# Substitutions in a nanobody designed against a DUF600 family protein

Our target is a DUF600 family protein from Thermomonosporaceae.

Target sequence: MSEQLNPADQNRLLEEMTLVLVHSLPAAWQECVVVHRSVGSHGETLGQVRKVSGPGLPSLWTPPPALGELFARLRSGMYADGLGTWFSAKFRLTYPFSYQVEYDRENEPKWASPPPPDAYAEELRLHPRGAENVPDWLREKQQPSGGQ

Starting nanobody, numbered sequentially along the chain: QVQLVESGGGSVQAGGSLRLSCAASGYTSSLLARGWFRQAPGKEREGVAALFWFSDFTYYADSVKGRFTVSLDNAKNTVYLQMNSLKPEDTALYYCAAVSSRDPSNLSEGDYKYWGQGTQVTVSA

Here is the predicted structure of the unmutated complex.
Amino acid sequence: MSEQLNPADQNRLLEEMTLVLVHSLPAAWQECVVVHRSVGSHGETLGQVRKVSGPGLPSLWTPPPALGELFARLRSGMYADGLGTWFSAKFRLTYPFSYQVEYDRENEPKWASPPPPDAYAEELRLHPRGAENVPDWLREKQQPSGGQ
Amino acid sequence: QVQLVESGGGSVQAGGSLRLSCAASGYTSSLLARGWFRQAPGKEREGVAALFWFSDFTYYADSVKGRFTVSLDNAKNTVYLQMNSLKPEDTALYYCAAVSSRDPSNLSEGDYKYWGQGTQVTVSA
């Protein structure tokens, strides 16, 4: 059973993420967006940063590994019996400390690095859902039984 | 390898509209974002608009916000830049560029590894 997080604990994790980001972001940053996606034990964390200088468009930014670990703890702690957990989280940080977070419990992630096929079955073992709460895309991606 | 091919440039009077296209081919599944840049003679290249689909994020330079719209047609691997209410100061060579997961960087233009040849947009008064 994963450790459940009440709303105060969730907020503490989000504040910890903010501190990690502020400590790691490059000089002159104005806005950072980080996306974490996961099924089973597969996960990816991607970032982008916009600075007040240069050509003005966001650039790709690799978040520190600690951020991925914090997202994994948050994901596990947000599991709800029969409802699973979220598949994607988007964390938006605006200078100096303002953040917003969004979670997606329903839609298939837009993977940069697609998971191995067995990760989808692992998701339902780790974070069970009632049959009516399994999204069609996740049901379709379940591996057939090991028989022929 | 990814190749980017732009089209849709041309000449228009102020107040007019143009739609630029950027078709991508090759290993497009590694692309994380597509952006439009422009460069007027004697000026530095500037970012115009970007679409980061992994974050569902669109960005517009202040000078074009509300007038330009970037969009993606996944089926055609094509990004569009719809340019409305064009002004003479929009006159520039417009480039499509793309960001790949295989070349992460913190540098703005360094992260846009793949570039098209550019298409000219000329807006007369």

Every structure and every effect on binding here is a prediction, computed rather than measured.

## 1. p.Phe52Tyr and p.Ser55Ala

We begin in the binder's CDR2. Phe52 rests against target Gln48, Pro58 and Ser59, while Ser55 hydrogen-bonds to target Gln48 and, through its backbone, to Lys90.

The double variant is a poorer predicted binder, so the starting design remains the current lead. Tyr52 gains a hydrogen bond to the target's Pro58 backbone, but Ala55 loses the serine's bonds. That loss may be the cost, though we cannot separate the substitutions.

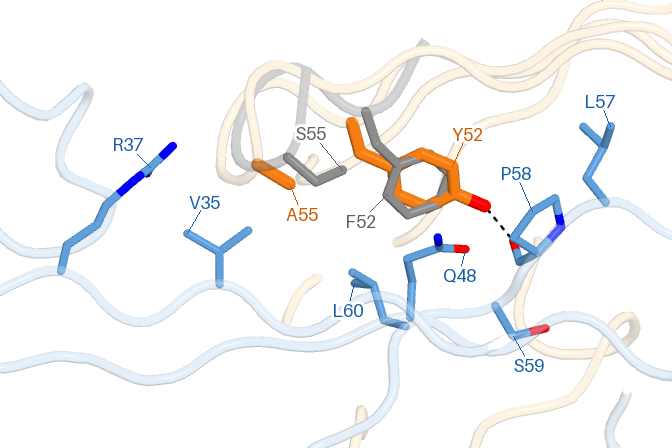
p.Phe52Tyr and p.Ser55Ala near target Gln48, Pro58 and Leu60, with old side chains gray, new ones orange and target residues blue. Each close-up shows one of several predicted models, with close polar atoms joined by dashes; the discussion ignores those that don't recur across predictions.

## 2. p.Arg102Met

Now look at CDR3, where the binder's Arg102 has no lasting contact with the target.

The substitution is predicted to be tolerated, and the lead stays. Methionine finds no partner either, which probably explains why removing the charge matters so little.

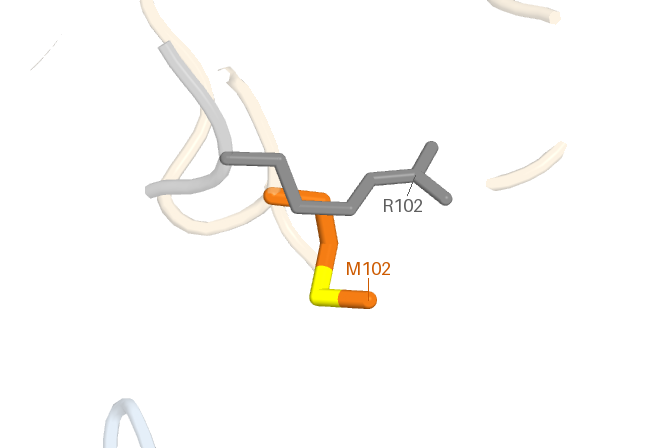
p.Arg102Met, with no target residue close enough to draw.

## 3. p.Pro104Lys and p.Leu107Ser

Further along CDR3, the binder's Pro104 only grazes target Thr62, and Leu107 makes no consistent contact.

This pair ranks higher and becomes the current lead. Lys104 lies against target Leu60 and hydrogen-bonds to Thr62, which Ser107 brushes. The binder's Ser108 also forms a backbone bond with Thr62. Replacing a rigid proline and an unengaged hydrophobic side chain may let the loop settle, but the credit belongs to the pair.

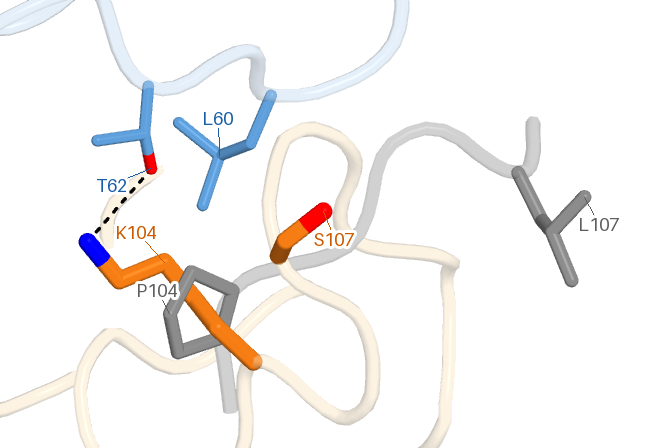
p.Pro104Lys and p.Leu107Ser beside target Leu60 and Thr62.

## 4. p.Tyr59Met

Back in CDR2, the binder's Tyr59 leans on target Arg50, Leu57 and Pro58 and hydrogen-bonds to the Gly56 backbone.

By the model, this variant is less likely to bind, and we drop it. Methionine still reaches Arg50 and Pro58 but gives up Leu57 and the hydrogen bond. Here, a flexible chain seems a poor replacement for a broad ring with a hydroxyl.

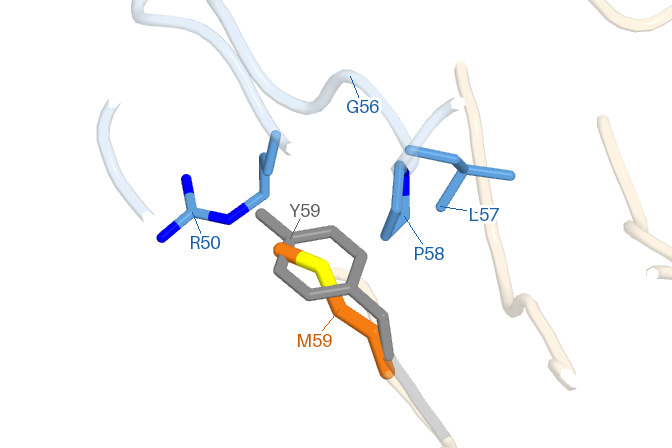
p.Tyr59Met among target Arg50, Gly56, Leu57 and Pro58.

## 5. p.Phe52Ile

This step changes only the binder's Phe52, which touches target Gln48, Pro58 and Ser59.

The ranking hardly moves, and we keep the lead. Isoleucine retains Gln48 and Pro58, while the binder's Gly110 and Tyr112 pick up target Ser59. Apparently this position does not need an aromatic ring.

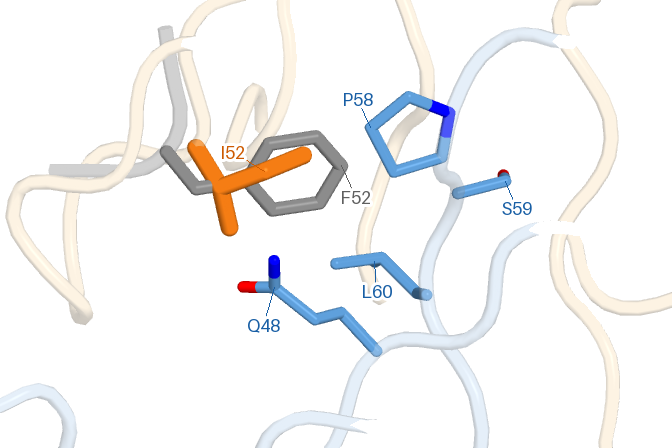
p.Phe52Ile near target Gln48, Pro58, Ser59 and Leu60.

## 6. p.Phe54Val and p.Ser107Arg

The binder's Phe54, in CDR2, nestles among target Val35, Leu46, Gly47 and Leu60, with its backbone bonded to Arg37. Ser107, in CDR3, merely brushes target Thr62.

Together these substitutions are predicted to be damaging, and neither is kept. Val54 holds the backbone bond but covers only Leu46 of that patch, and Arg107 finds no stable partner. The lost hydrophobic coverage is the likelier cause, though this step does not isolate it.

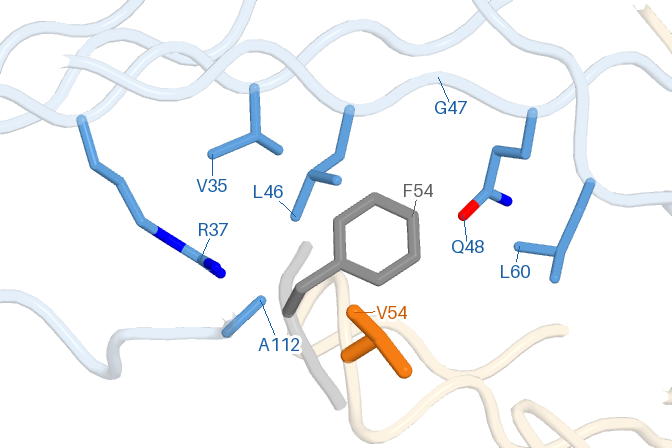
p.Phe54Val near target Val35, Arg37, Leu46, Gly47 and Leu60.

## 7. p.Ser55Val

Next door, the binder's Ser55 makes its hydrogen bonds to target Gln48 and Lys90.

With valine, the design ranks lower, so serine stays. Val55 loses those bonds and meets target Val35 and Leu46, while the binder's Phe54 loses Val35, Gly47 and Leu60. The branched side chain may disturb its neighbour, and like alanine it has no hydroxyl to offer Gln48.

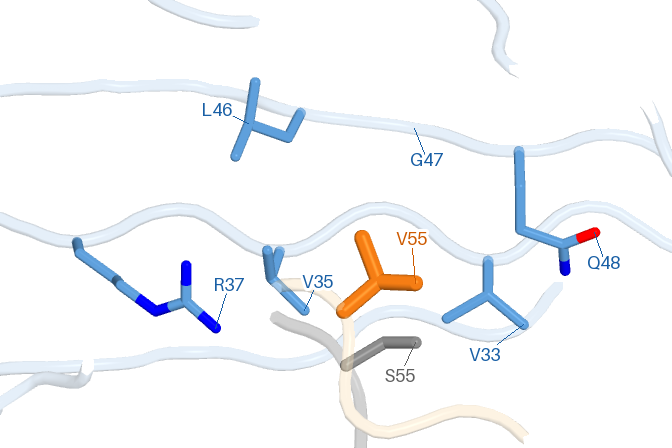
p.Ser55Val beside target Val35, Leu46 and Gln48.

## 8. p.Tyr59Val

We return to the binder's Tyr59, which spans target Arg50, Leu57 and Pro58 and bonds to the Gly56 backbone.

The result is a much poorer predicted binder, and the lead is unchanged. Valine reaches only Pro58. It keeps even less of the tyrosine's footprint than methionine does, which may explain the larger drop in this background.

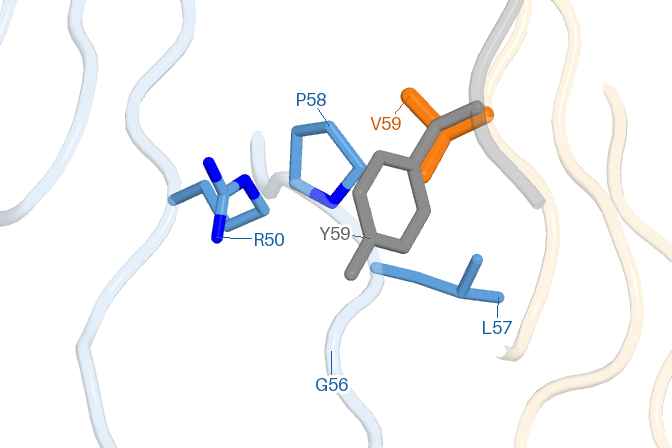
p.Tyr59Val with target Arg50, Gly56, Leu57 and Pro58.

## 9. p.Phe57Thr

The binder's Phe57, also in CDR2, lies across target Glu31, Val33, Gln48 and Arg92.

Threonine is predicted to be advantageous, and this variant becomes the current lead. Thr57 hydrogen-bonds to target Gln48, and the binder's Tyr59 now bonds to Glu31 and Gln48, though it loses Leu57. Notice that this patch is mostly polar. A small hydroxyl side chain probably suits it better than a nonpolar ring, and leaves room for the tyrosine.

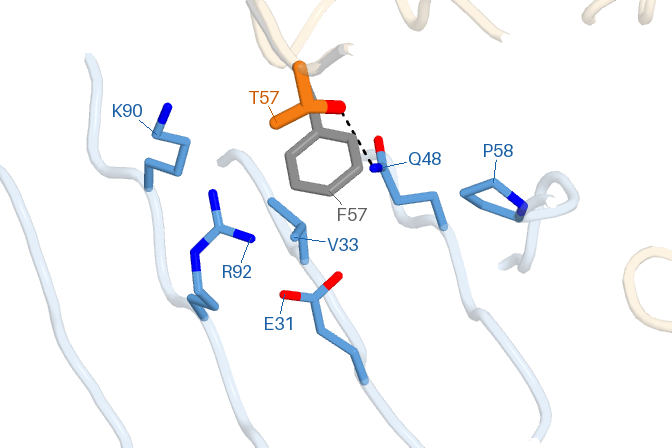
p.Phe57Thr near target Glu31, Val33, Gln48 and Arg92.

## 10. p.Ser105Asp

In CDR3, the binder's Ser105 has no persistent partner on the target.

The prediction is essentially unchanged, so we stay with serine. Aspartate makes no steady contact either, and its charge presumably faces solvent.

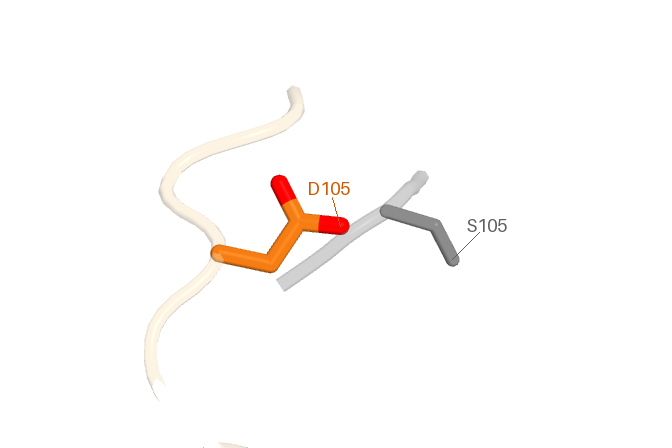
p.Ser105Asp, with the old binder laid onto the new pose and no target residue near enough to draw.

## 11. p.Ser108Lys and p.Asp111Gln

The binder's Ser108 skims target Lys51, Ser59, Leu60 and Trp61, and Asp111, also in CDR3, lightly touches Leu60.

This combination ranks about level with the current lead and is not adopted. Lys108 just reaches target Thr62, and Gln111 has no regular partner. Such marginal contacts probably leave little to lose.

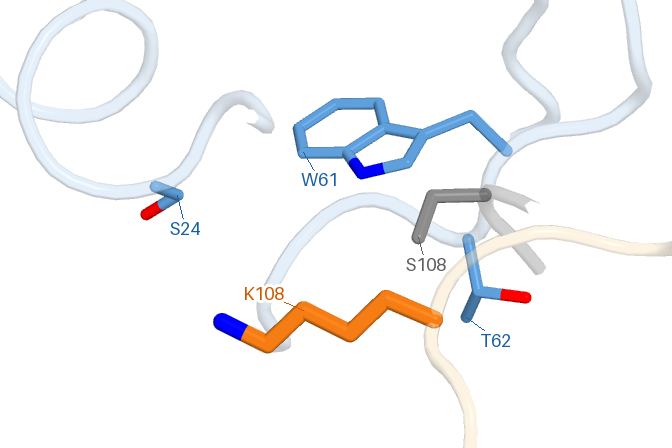
p.Ser108Lys near target Ser24, Trp61 and Thr62, with the old binder laid onto the new pose.

## 12. p.Tyr59Ser and p.Ser107Arg

The binder's Tyr59 now hydrogen-bonds to target Glu31 and Gln48 and rests against Arg50 and Pro58. Ser107 grazes target Leu60.

The pair is predicted to be tolerated, and the lead stands. Ser59 keeps only Pro58, and Arg107 makes no lasting contact. The contacts do not explain why losing the tyrosine costs so little. Its importance may depend on the background, which now includes Thr57.

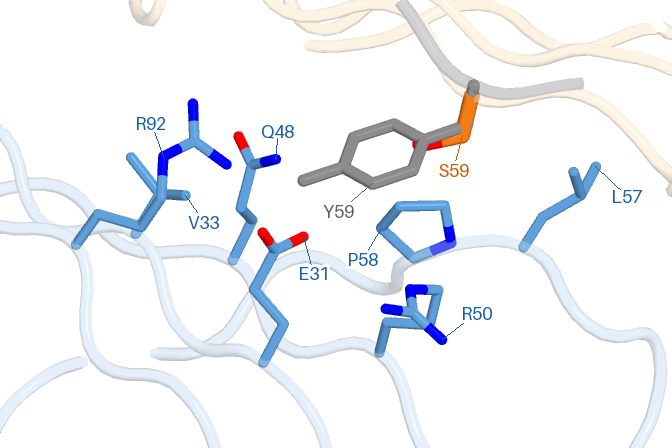
p.Tyr59Ser near target Glu31, Gln48, Arg50 and Pro58.

## 13. p.Thr57Ile and p.Ser108Asn

Here the binder's Thr57 hydrogen-bonds to target Gln48, while Ser108 sits loosely by target Lys51, Ser59, Leu60 and Trp61.

The model finds this variant less likely to bind, and we set it aside. Ile57 trades the hydrogen bond for contact with target Val33, and Asn108 forms a backbone bond with target Thr62. Losing the hydroxyl is a plausible cause, consistent with step 9, though asparagine could contribute.

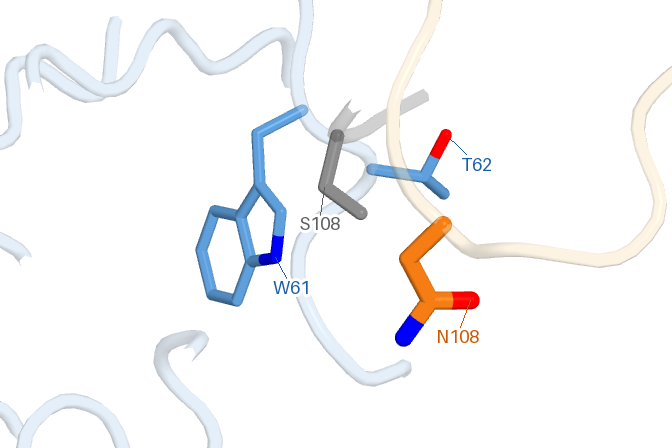
p.Ser108Asn beside target Trp61 and Thr62, with the old binder laid onto the new pose.

## 14. p.Ser108Gly and p.Asp111Thr

Again we take the binder's Ser108, loosely beside target Lys51 and Ser59 to Trp61, and Asp111, which grazes Leu60.

Predicted binding stays about the same, and so does the lead. Gly108 makes a backbone bond with target Thr62, while Thr111 has no steady contact. As in step 11, neither side chain appears important.

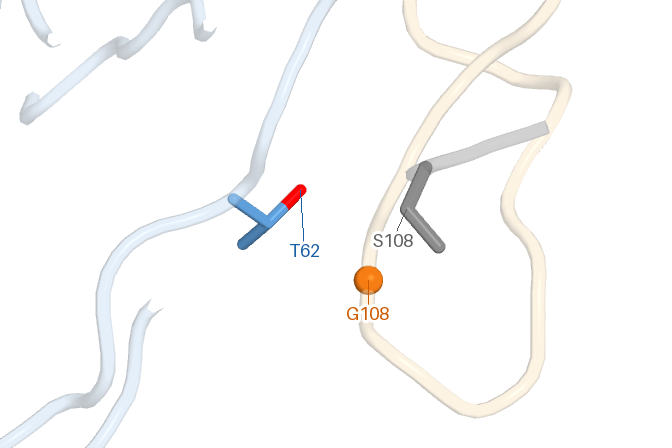
p.Ser108Gly beside target Thr62, with the old binder laid onto the new pose.

## 15. p.Phe52Val and p.Asn106Leu

In CDR2, the binder's Phe52 contacts target Gln48, Pro58 and Ser59. In CDR3, Asn106 has no stable partner.

This is a far better predicted binder, and it becomes the current lead. The pose shifts. Val52 meets target Gln48 and Leu60, and Leu106 settles against Pro58 and Leu60, bonding backbone to backbone with Pro58. The binder's Asp103 makes a similar bond with Leu60, and Arg102 reaches target Leu46.

Perhaps the smaller residue at 52 opens space for the leucine, letting CDR3 align with this stretch of target backbone. We cannot credit either substitution alone.

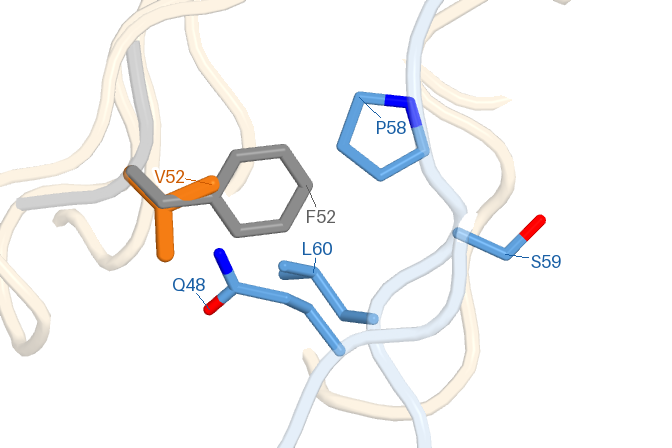
p.Phe52Val near target Gln48, Pro58, Ser59 and Leu60.

## 16. p.Arg102Ile and p.Ser105Arg

In this pose, the binder's Arg102 lies against target Leu46 and hydrogen-bonds to the Thr45 backbone. Ser105 brushes target Pro58 and Ser59.

The variant ranks much the same, and we retain the lead. Ile102 loses the hydrogen bond but touches target Leu46, Leu60 and Trp61, while Arg105 stays peripheral. Added hydrophobic contact may offset the lost bond.

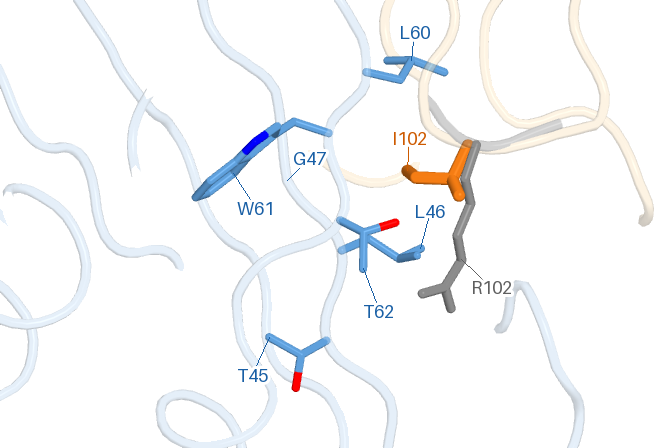
p.Arg102Ile among target Thr45, Leu46, Leu60 and Trp61.

## 17. p.Phe54Leu

The binder's Phe54 still covers target Val35, Leu46, Gly47 and Leu60, with its backbone bonded to Arg37.

Leucine is predicted to be damaging, so phenylalanine stays. Leu54 keeps the backbone bond and Leu46, but trades the rest of the patch for target Arg37, Lys110 and Ala112. As with valine, hydrophobicity alone seems insufficient without the ring's reach and flat shape.

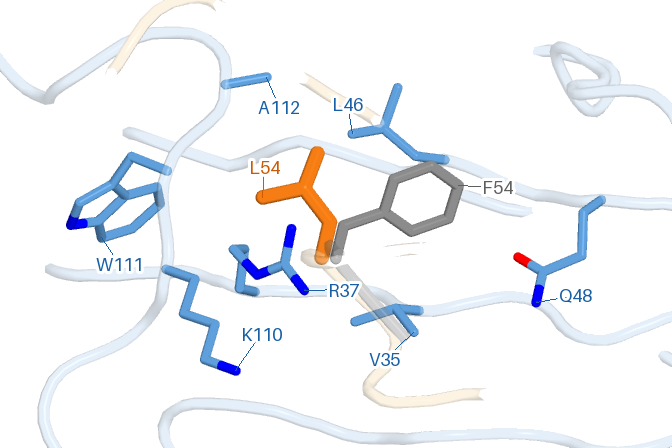
p.Phe54Leu near target Val35, Arg37, Leu46, Lys110 and Ala112.

## What this target asks of a binder

The best design comes from step 15 and carries p.Phe52Val, p.Phe57Thr, p.Pro104Lys, p.Asn106Leu and p.Leu107Ser. It is a far better predicted binder than the starting design, and its interface is modelled with confidence.

Final sequence: QVQLVESGGGSVQAGGSLRLSCAASGYTSSLLARGWFRQAPGKEREGVAALVWFSDTTYYADSVKGRFTVSLDNAKNTVYLQMNSLKPEDTALYYCAAVSSRDKSLSSEGDYKYWGQGTQVTVSA

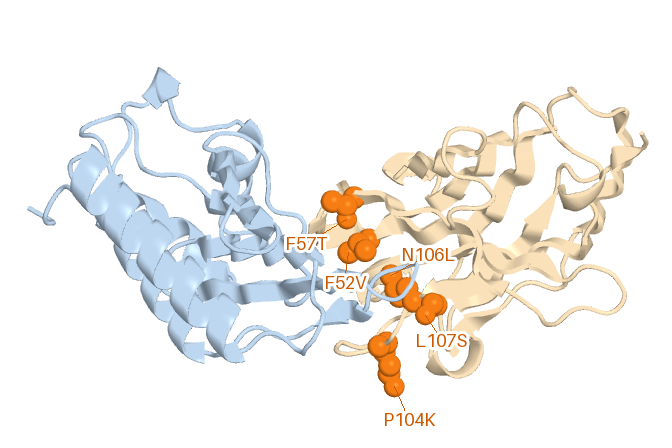
The final complex, with the target pale blue, the binder pale orange and side chains that differ from the start as orange spheres.

In CDR2, the predictions favor phenylalanine at 54 over the target's Val35, Leu46 and Leu60, and small hydroxyl side chains at 55 and 57 that bond to target Gln48. Tyrosine at 59 is the safest choice, although serine is tolerated in one later combination. The binder's Trp53 and Asp56 engage target Lys110, the latter through a salt bridge, but neither is tested.

In CDR3, the predictions favor lysine at 104 with serine at 107, and leucine at 106 together with valine at CDR2 position 52. The binder's Asp103, Lys104 and Leu106 then make backbone bonds along target Pro58 to Leu60. Binder positions 102, 105, 108 and 111 appear more permissive.

The predictions argue against smaller aliphatic residues at binder position 54, nonpolar side chains at 55 and 57, and methionine or valine at 59, at least alongside Phe57. They favor a binder that covers the target's hydrophobic patch around Leu60 while offering hydrogen bonds to Gln48.